# Mutational analysis of a nanobody designed against a DUF6894 domain

Target, a DUF6894 domain-containing protein from Alphaproteobacteria: MAHFYFHIRREETLFEDRRGGEFPDVEAVWVWAESDARAMIREGQISGPVEAWWTEICDTTGGLVATLPFVGVLN

Starting nanobody: QVQLQESGGGLVQAGDSLRLSCAASGRTSSILTMGWFRQAPGKEREFVAASGASTYYADSVKGRFTISRNNAKNTVYLQMNSLKPEDTAVYYCVASEFELVQLYYAPSAYDYWGQGTQVTVSS

In silico complex, binder last:
Amino acid sequence: MAHFYFHIRREETLFEDRRGGEFPDVEAVWVWAESDARAMIREGQISGPVEAWWTEICDTTGGLVATLPFVGVLN
Amino acid sequence: QVQLQESGGGLVQAGDSLRLSCAASGRTSSILTMGWFRQAPGKEREFVAASGASTYYADSVKGRFTISRNNAKNTVYLQMNSLKPEDTAVYYCVASEFELVQLYYAPSAYDYWGQGTQVTVSS
Repeated sequence: MAHFYFHIRREETLFEDRRGGEFPDVEAVWVWAESDARAMIREGQISGPVEAWWTEICDTTGGLVATLPFVGVLN
Repeated sequence: QVQLQESGGGLVQAGDSLRLSCAASGRTSSILTMGWFRQAPGKEREFVAASGASTYYADSVKGRFTISRNNAKNTVYLQMNSLKPEDTAVYYCVASEFELVQLYYAPSAYDYWGQGTQVTVSS
């Protein structure tokens, strides 16, 4: 199990995830990040163009692990 | 939803060069990282190289292998120079819809895998 944070970014503005979550492997992290981004779009929690939004996935040291653009989760 | 197809494998002699290609098809617009892993018989899958926001190489191949990418064709290449018998393996093309900064060396970071192409380097 490893802990990751899923910060949301709109251009230069950071919406910090202070809680994060525990995950058994990297696949679980990817699945959750995709599901979370889709839910935010579906529930109207983003404003402006979807191209301006992405998730920054960080480890417990604050190191950037990966990014996921919101446009990448659209059907 | 993404299919990866490797080509270019074969039998060569030590010191030779070989170029692998991998074409992606399907929902390729979501692919941000592409790369290569290899697996020799009886061994674990081993990271070779990846291309996304940056270019990453395993220490064992630095200076000999070069990854390159043609995004318009959704194709990644692996140029393998100065091949050694220890490079003998099945080479797998991999892809992720995440832009990887860390964990690019972990097989679990990649959702899409090709069928593999055999590279055999004889002395």

The site on the target comprised a helical face (V26, E27, W30, A33, E34, R38), a strand surface (I57 and V65 to P69), and flanking residues including D59, L64, G72, L74 and N75. The binder's CDR3 ran alongside the strand and reached across to the helix, while CDR1 lay near the target's C-terminal end. Both chains are numbered sequentially, without an antibody numbering scheme.

All structures and changes in binding came from computational prediction, and none was measured in the laboratory. In each round, a script mutated the incumbent, the best design so far, and the variant was compared with it.

## The CDR3 pocket residue and CDR1

Round 1 introduced F98Y, which left predicted binding essentially unchanged. The binder's F98 sat in a pocket between helix and strand, lined by target W30, A33, E34, I57, A66 and L68. Tyrosine kept most of these contacts, lost A33, and added hydrogen bonds to E34 and the W30 backbone. Binder Q102 also gained a hydrogen bond to target D59. The new bonds may only have repaid the cost of burying a hydroxyl group, and phenylalanine was retained.

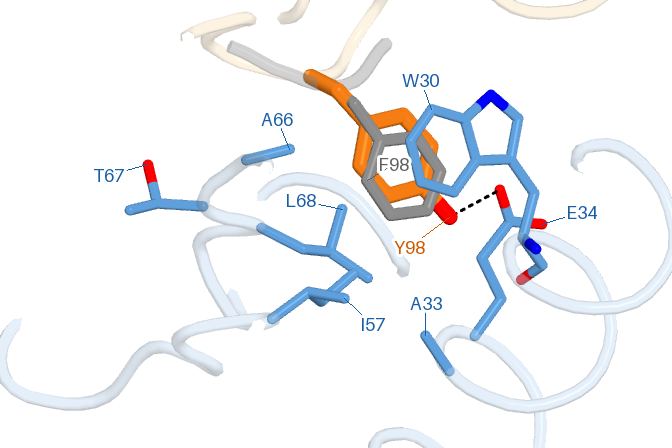
F98Y among target W30, E34, I57 and L68, with the old side chain in gray, the new one in orange and target residues in blue. Only one of the repeated predictions is pictured each time, with dashes for its possible hydrogen bonds; the discussion ignores those that don't recur across predictions.

Round 2 combined S30R with F98G, and the variant was predicted to bind more weakly. Binder S30, in CDR1, had only grazed target G72, whereas F98 had filled the pocket. The variant could not be placed reliably on the target. Removing the ring was the likelier cause, although the bulky arginine may have contributed.

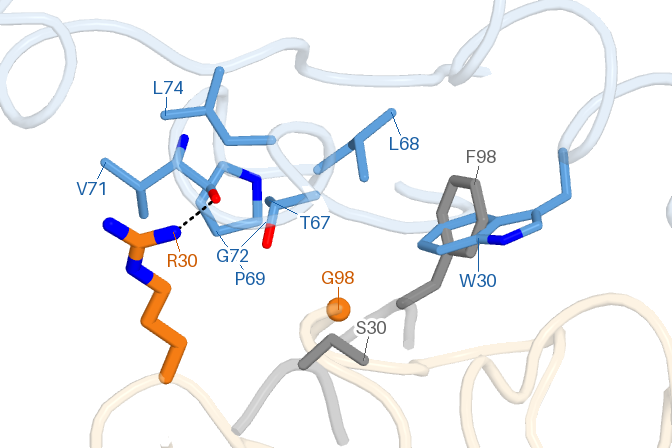
S30R and F98G with target W30, L68, P69 and G72.

In round 3, R27V gave a poorer predicted binder. The binder's R27 had made only glancing contact with target G72, L74 and N75, yet with valine no dependable complex emerged. Such faint contacts did not explain the result, though the reach or charge of arginine may have mattered on this acidic target.

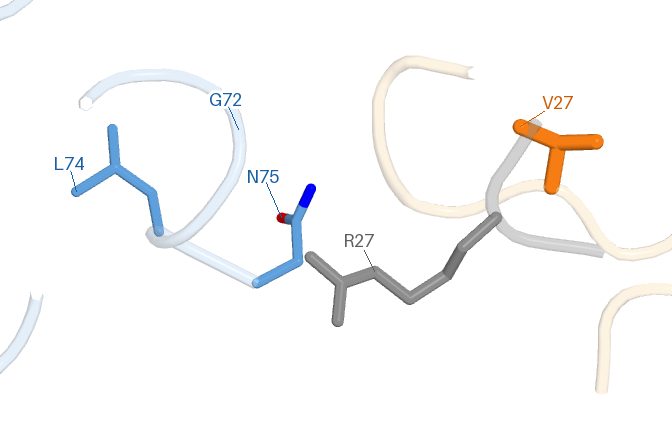
R27V beside target G72, L74 and N75.

The pairing of S30G and F98L in round 4 came out behind in the prediction. Leucine preserved the hydrophobic character of binder position 98 but offered less surface to target W30 and L68, while glycine could have loosened CDR1 near target G72. The binding geometry became uncertain, and the two effects could not be separated.

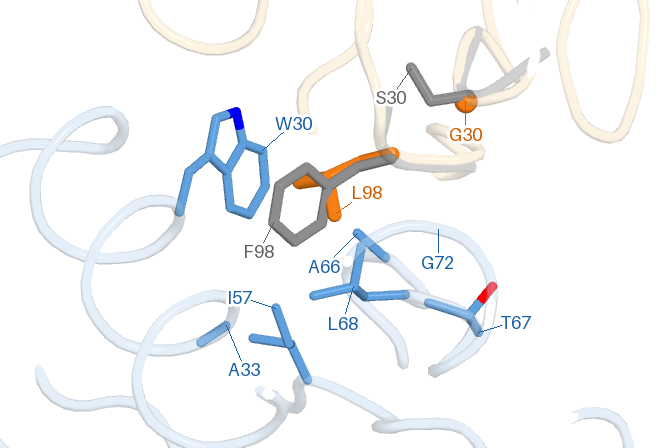
F98L and S30G laid onto the earlier design's pose, with target W30, I57, L68 and G72.

For R27Y with F98I, in round 5, the predicted effect was negative. Tyrosine removed the binder's positive charge near target L74 and N75, and isoleucine replaced the flat ring in the pocket with a smaller, branched group. Either might have accounted for the lack of a well-defined complex.

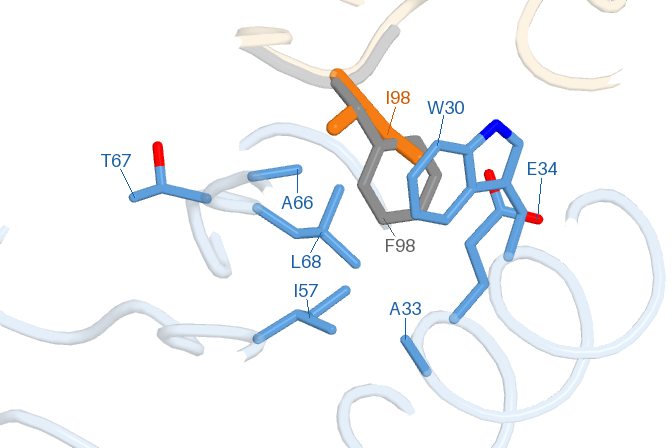
F98I laid onto the earlier design's pose, among target W30, A33, I57 and L68.

Round 6 tested F98E and A109T, yielding a weaker predicted binder. Glutamate would have brought a negative charge into a largely nonpolar pocket beside target E34. Threonine added bulk where the backbone of binder A109 had hydrogen-bonded to target W30. Both were plausible liabilities, but the model offered no trustworthy arrangement in which to examine them.

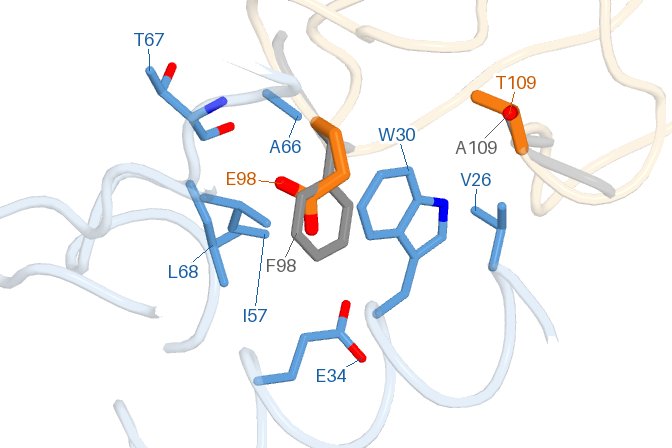
F98E and A109T laid onto the earlier design's pose, near target V26, W30, E34 and L68.

## The target strand and adjoining pocket

With L32D and V101A, round 7 fell behind the incumbent in the prediction. Binder L32 had rested against target P69, and V101 had touched target L64 while pairing with the V65 backbone. The mutations reduced nonpolar surface at both ends of the strand and added an acid, perhaps explaining why the variant found no convincing placement.

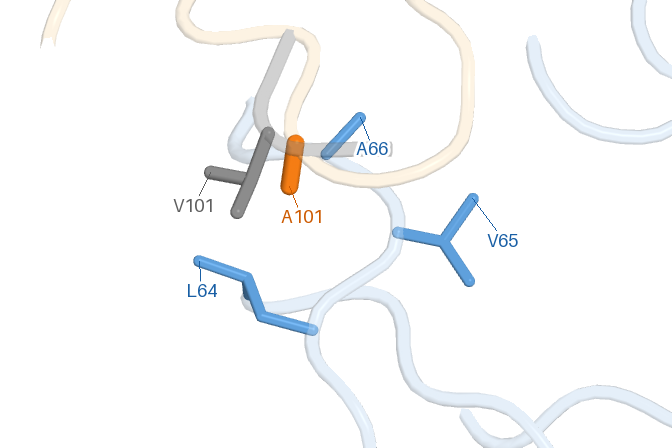
V101A alongside target L64, V65 and A66.

Round 8 made the single mutation F98N, which was predicted to weaken binding. A small polar amide replaced the ring that had spanned target W30, I57 and L68, and the complex could no longer be modelled with confidence. This isolated the contribution of binder position 98, suggesting that the pocket needed a large, mostly nonpolar occupant.

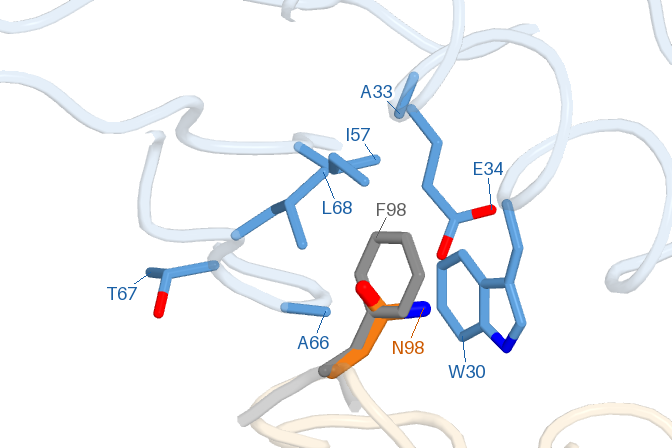
F98N laid onto the earlier design's pose, among target W30, E34, I57 and L68.

F98Y returned in round 9 alongside E99S, and the predicted effect was negative. Binder E99 had formed a main-chain hydrogen bond with target T67, but the variant's orientation was unresolved. Because F98Y alone had been neutral, suspicion fell on serine or on the combination. Serine could in principle make the same bond, but may have supported the extended backbone less well.

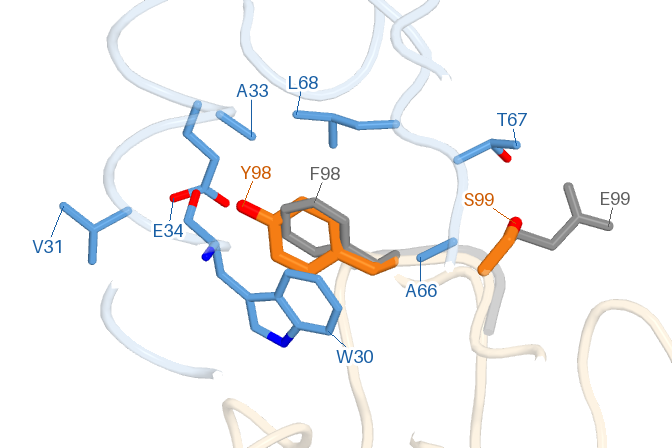
F98Y and E99S laid onto the earlier design's pose, with target W30, E34, T67 and L68.

## The helical face

Round 10 introduced E97K and D111A, and the variant was predicted to bind more tightly. Binder E97 had lain close to target E34, and D111 close to both E27 and E34, setting acid against acid. A111 made no persistent target contact, while K97 lay near the like-charged target R38. Relief of repulsion from the acidic helix probably outweighed that new unfavorable pairing. Both mutations were carried forward, with their individual shares unknown.

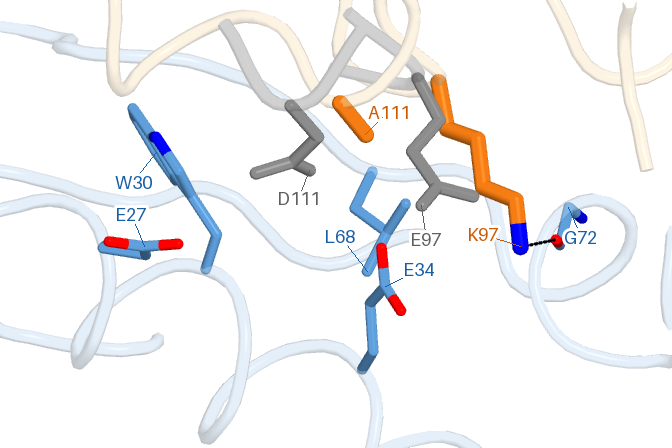
E97K and D111A near target E27, W30 and E34.

In round 11, S108N came out ahead in the prediction. The backbone of binder S108 had hydrogen-bonded to target W30, whereas asparagine lay against V26 and E27 at the start of the helix. The larger side chain may have covered this edge more fully. The variant became the incumbent, and in its model binder K97 formed a salt bridge with target E34.

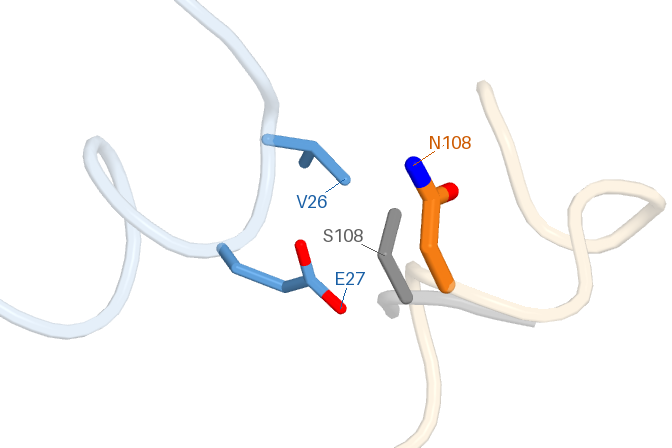
S108N beside target V26 and E27.

## Contacts across strand and helix

V101T, in round 12, produced a poorer predicted binder. Binder V101 had nestled against target L64 and V65. Threonine retained the main-chain bond to V65 and added hydrogen bonds to the backbones of both residues, but lost the nonpolar contacts. Since the two side chains are similar in shape, the result suggested that hydrophobic contact was worth more here than extra hydrogen bonds.

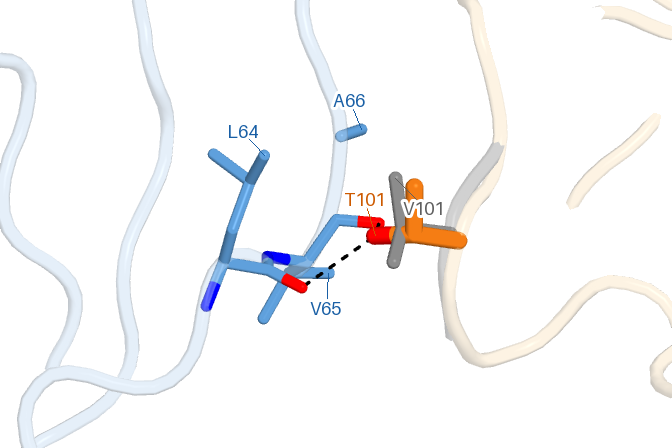
V101T alongside target L64, V65 and A66.

Round 13 paired L32I with F98I, and predicted binding was far weaker. Both mutations placed β-branched side chains in the binder, one facing target P69 and the other in the pocket, and no credible docking remained. Loss of the aromatic ring was consistent with earlier rounds, but a cost from L32I could not be excluded.

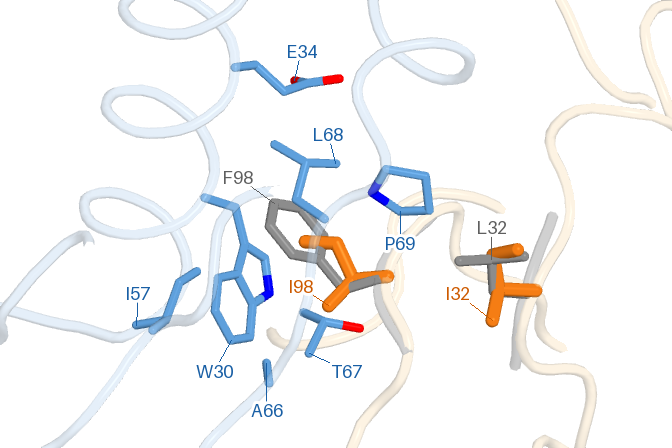
L32I and F98I with target W30, I57, L68 and P69.

The predicted effect of K97Y in round 14 was strongly negative. Binder K97 had lain against target E34 and formed a salt bridge with it, whereas tyrosine merely brushed E34 and L68. Elsewhere, binder R27 came near the like-charged target R38, and binder E99 gained a hydrogen bond to target T67. The single mutation suggested that lysine contributed favorably, beyond simply replacing an acid.

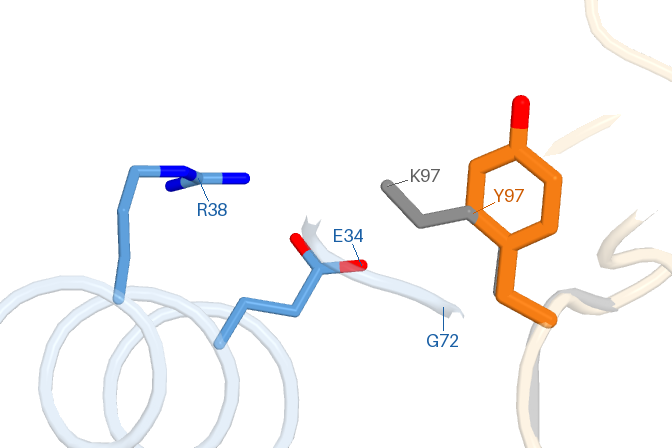
K97Y near target E34, R38 and G72.

Round 15 applied K97E and V101L and came out far behind in the prediction. At binder position 97, the salt bridge with target E34 gave way to repulsion. L101 kept its contact with target L64 and its main-chain bond to V65, but no longer nestled against that valine. The charge reversal probably dominated, although this pairing could not establish it.

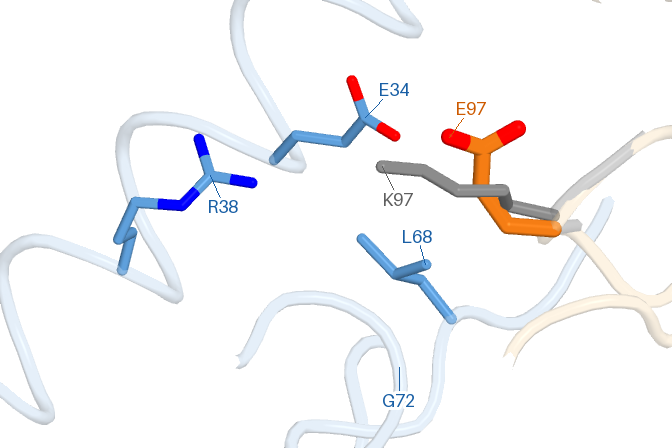
K97E with target E34, R38, L68 and G72.

In round 16, E99L and L103H gave a much better predicted binder. L99 preserved the main-chain bond to target T67 while shedding a negative charge. H103 still touched target V26 but gave up the leucine's contact with V65. Elsewhere, binder R27 gained a hydrogen bond to the target L74 backbone and binder Q102 one to target D59, while binder N108 lost its close fit against V26 and E27. The local contacts did not readily explain so large a gain, though reduced acidity may have helped. Both mutations were kept.

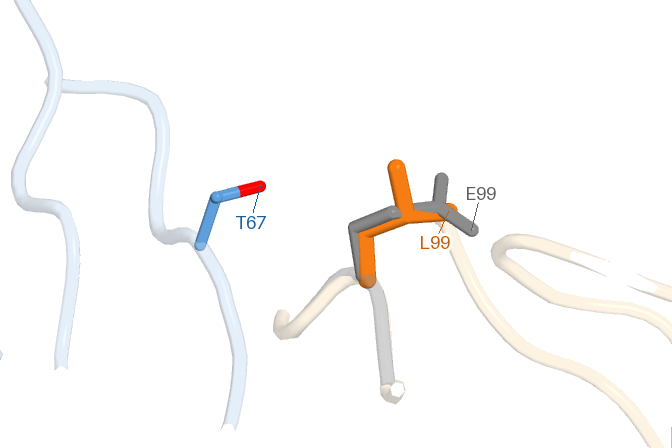
E99L opposite target T67.

Round 17 combined L32A with the reversion N108S, and the variant was predicted to bind more tightly. A32 gave up the binder's contact with target P69. N108 had by then only skimmed target D25, V26, E27 and W30, whereas serine sat against E27. Binder S30 gained a hydrogen bond to the target G72 backbone, and binder H103 and A109 settled against target W30, although A109 lost its backbone hydrogen bond there. The smaller side chains may have let both loops seat more closely, and they were retained together.

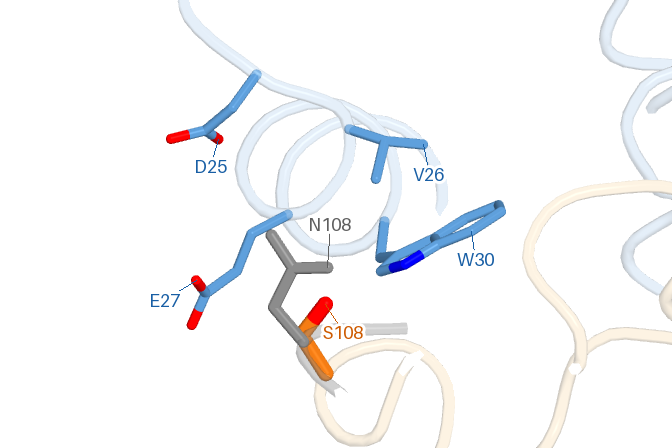
N108S beside target D25, V26, E27 and W30.

## The resulting interface

The best design was that of round 17, carrying L32A, E97K, E99L, L103H and D111A. It was a far better predicted binder than the starting nanobody, with a confidently modelled interface.

Final sequence: QVQLQESGGGLVQAGDSLRLSCAASGRTSSIATMGWFRQAPGKEREFVAASGASTYYADSVKGRFTISRNNAKNTVYLQMNSLKPEDTAVYYCVASKFLLVQHYYAPSAYAYWGQGTQVTVSS

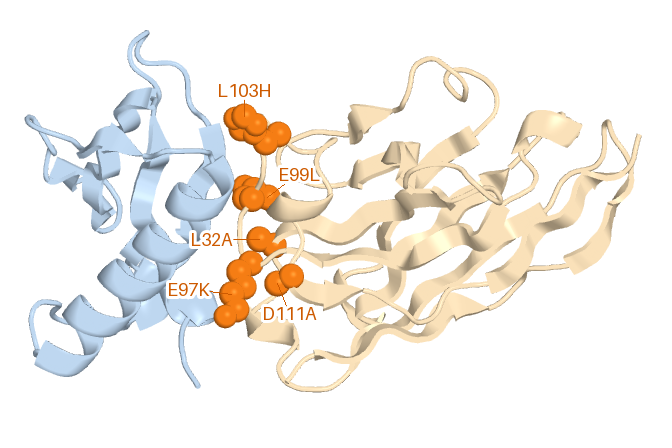
The final complex, with the target in pale blue, the binder in pale orange and side chains that differ from the start as orange spheres.

The predictions favored an aromatic anchor at binder position 98, filling the pocket between target W30 and L68. Phenylalanine served, tyrosine alone was tolerated, and every variant with a nonaromatic residue there fared worse. Beside the anchor, binder residues 99, 101 and 102 paired through their backbones with target T67 and V65. Valine was preferred to the polar threonine at 101, and Q102 reached target D59. Binder L100, H103 and A109 covered target W30, with L99 and H103 supported only as a pair.

Facing the acidic helix, the predictions favored lysine at binder position 97 to pair with target E34, alongside a neutral residue at 111. In CDR1 they favored keeping R27, which ultimately hydrogen-bonded to the target's L74 and N75 backbones. Small residues at binder positions 32 and 108 did well together, though the preference at 108 depended on its surroundings. The main things to avoid, according to the predictions, were acids facing target E27 and E34, loss of the aromatic anchor, and trading nonpolar contact at target L64 and V65 for hydrogen bonds.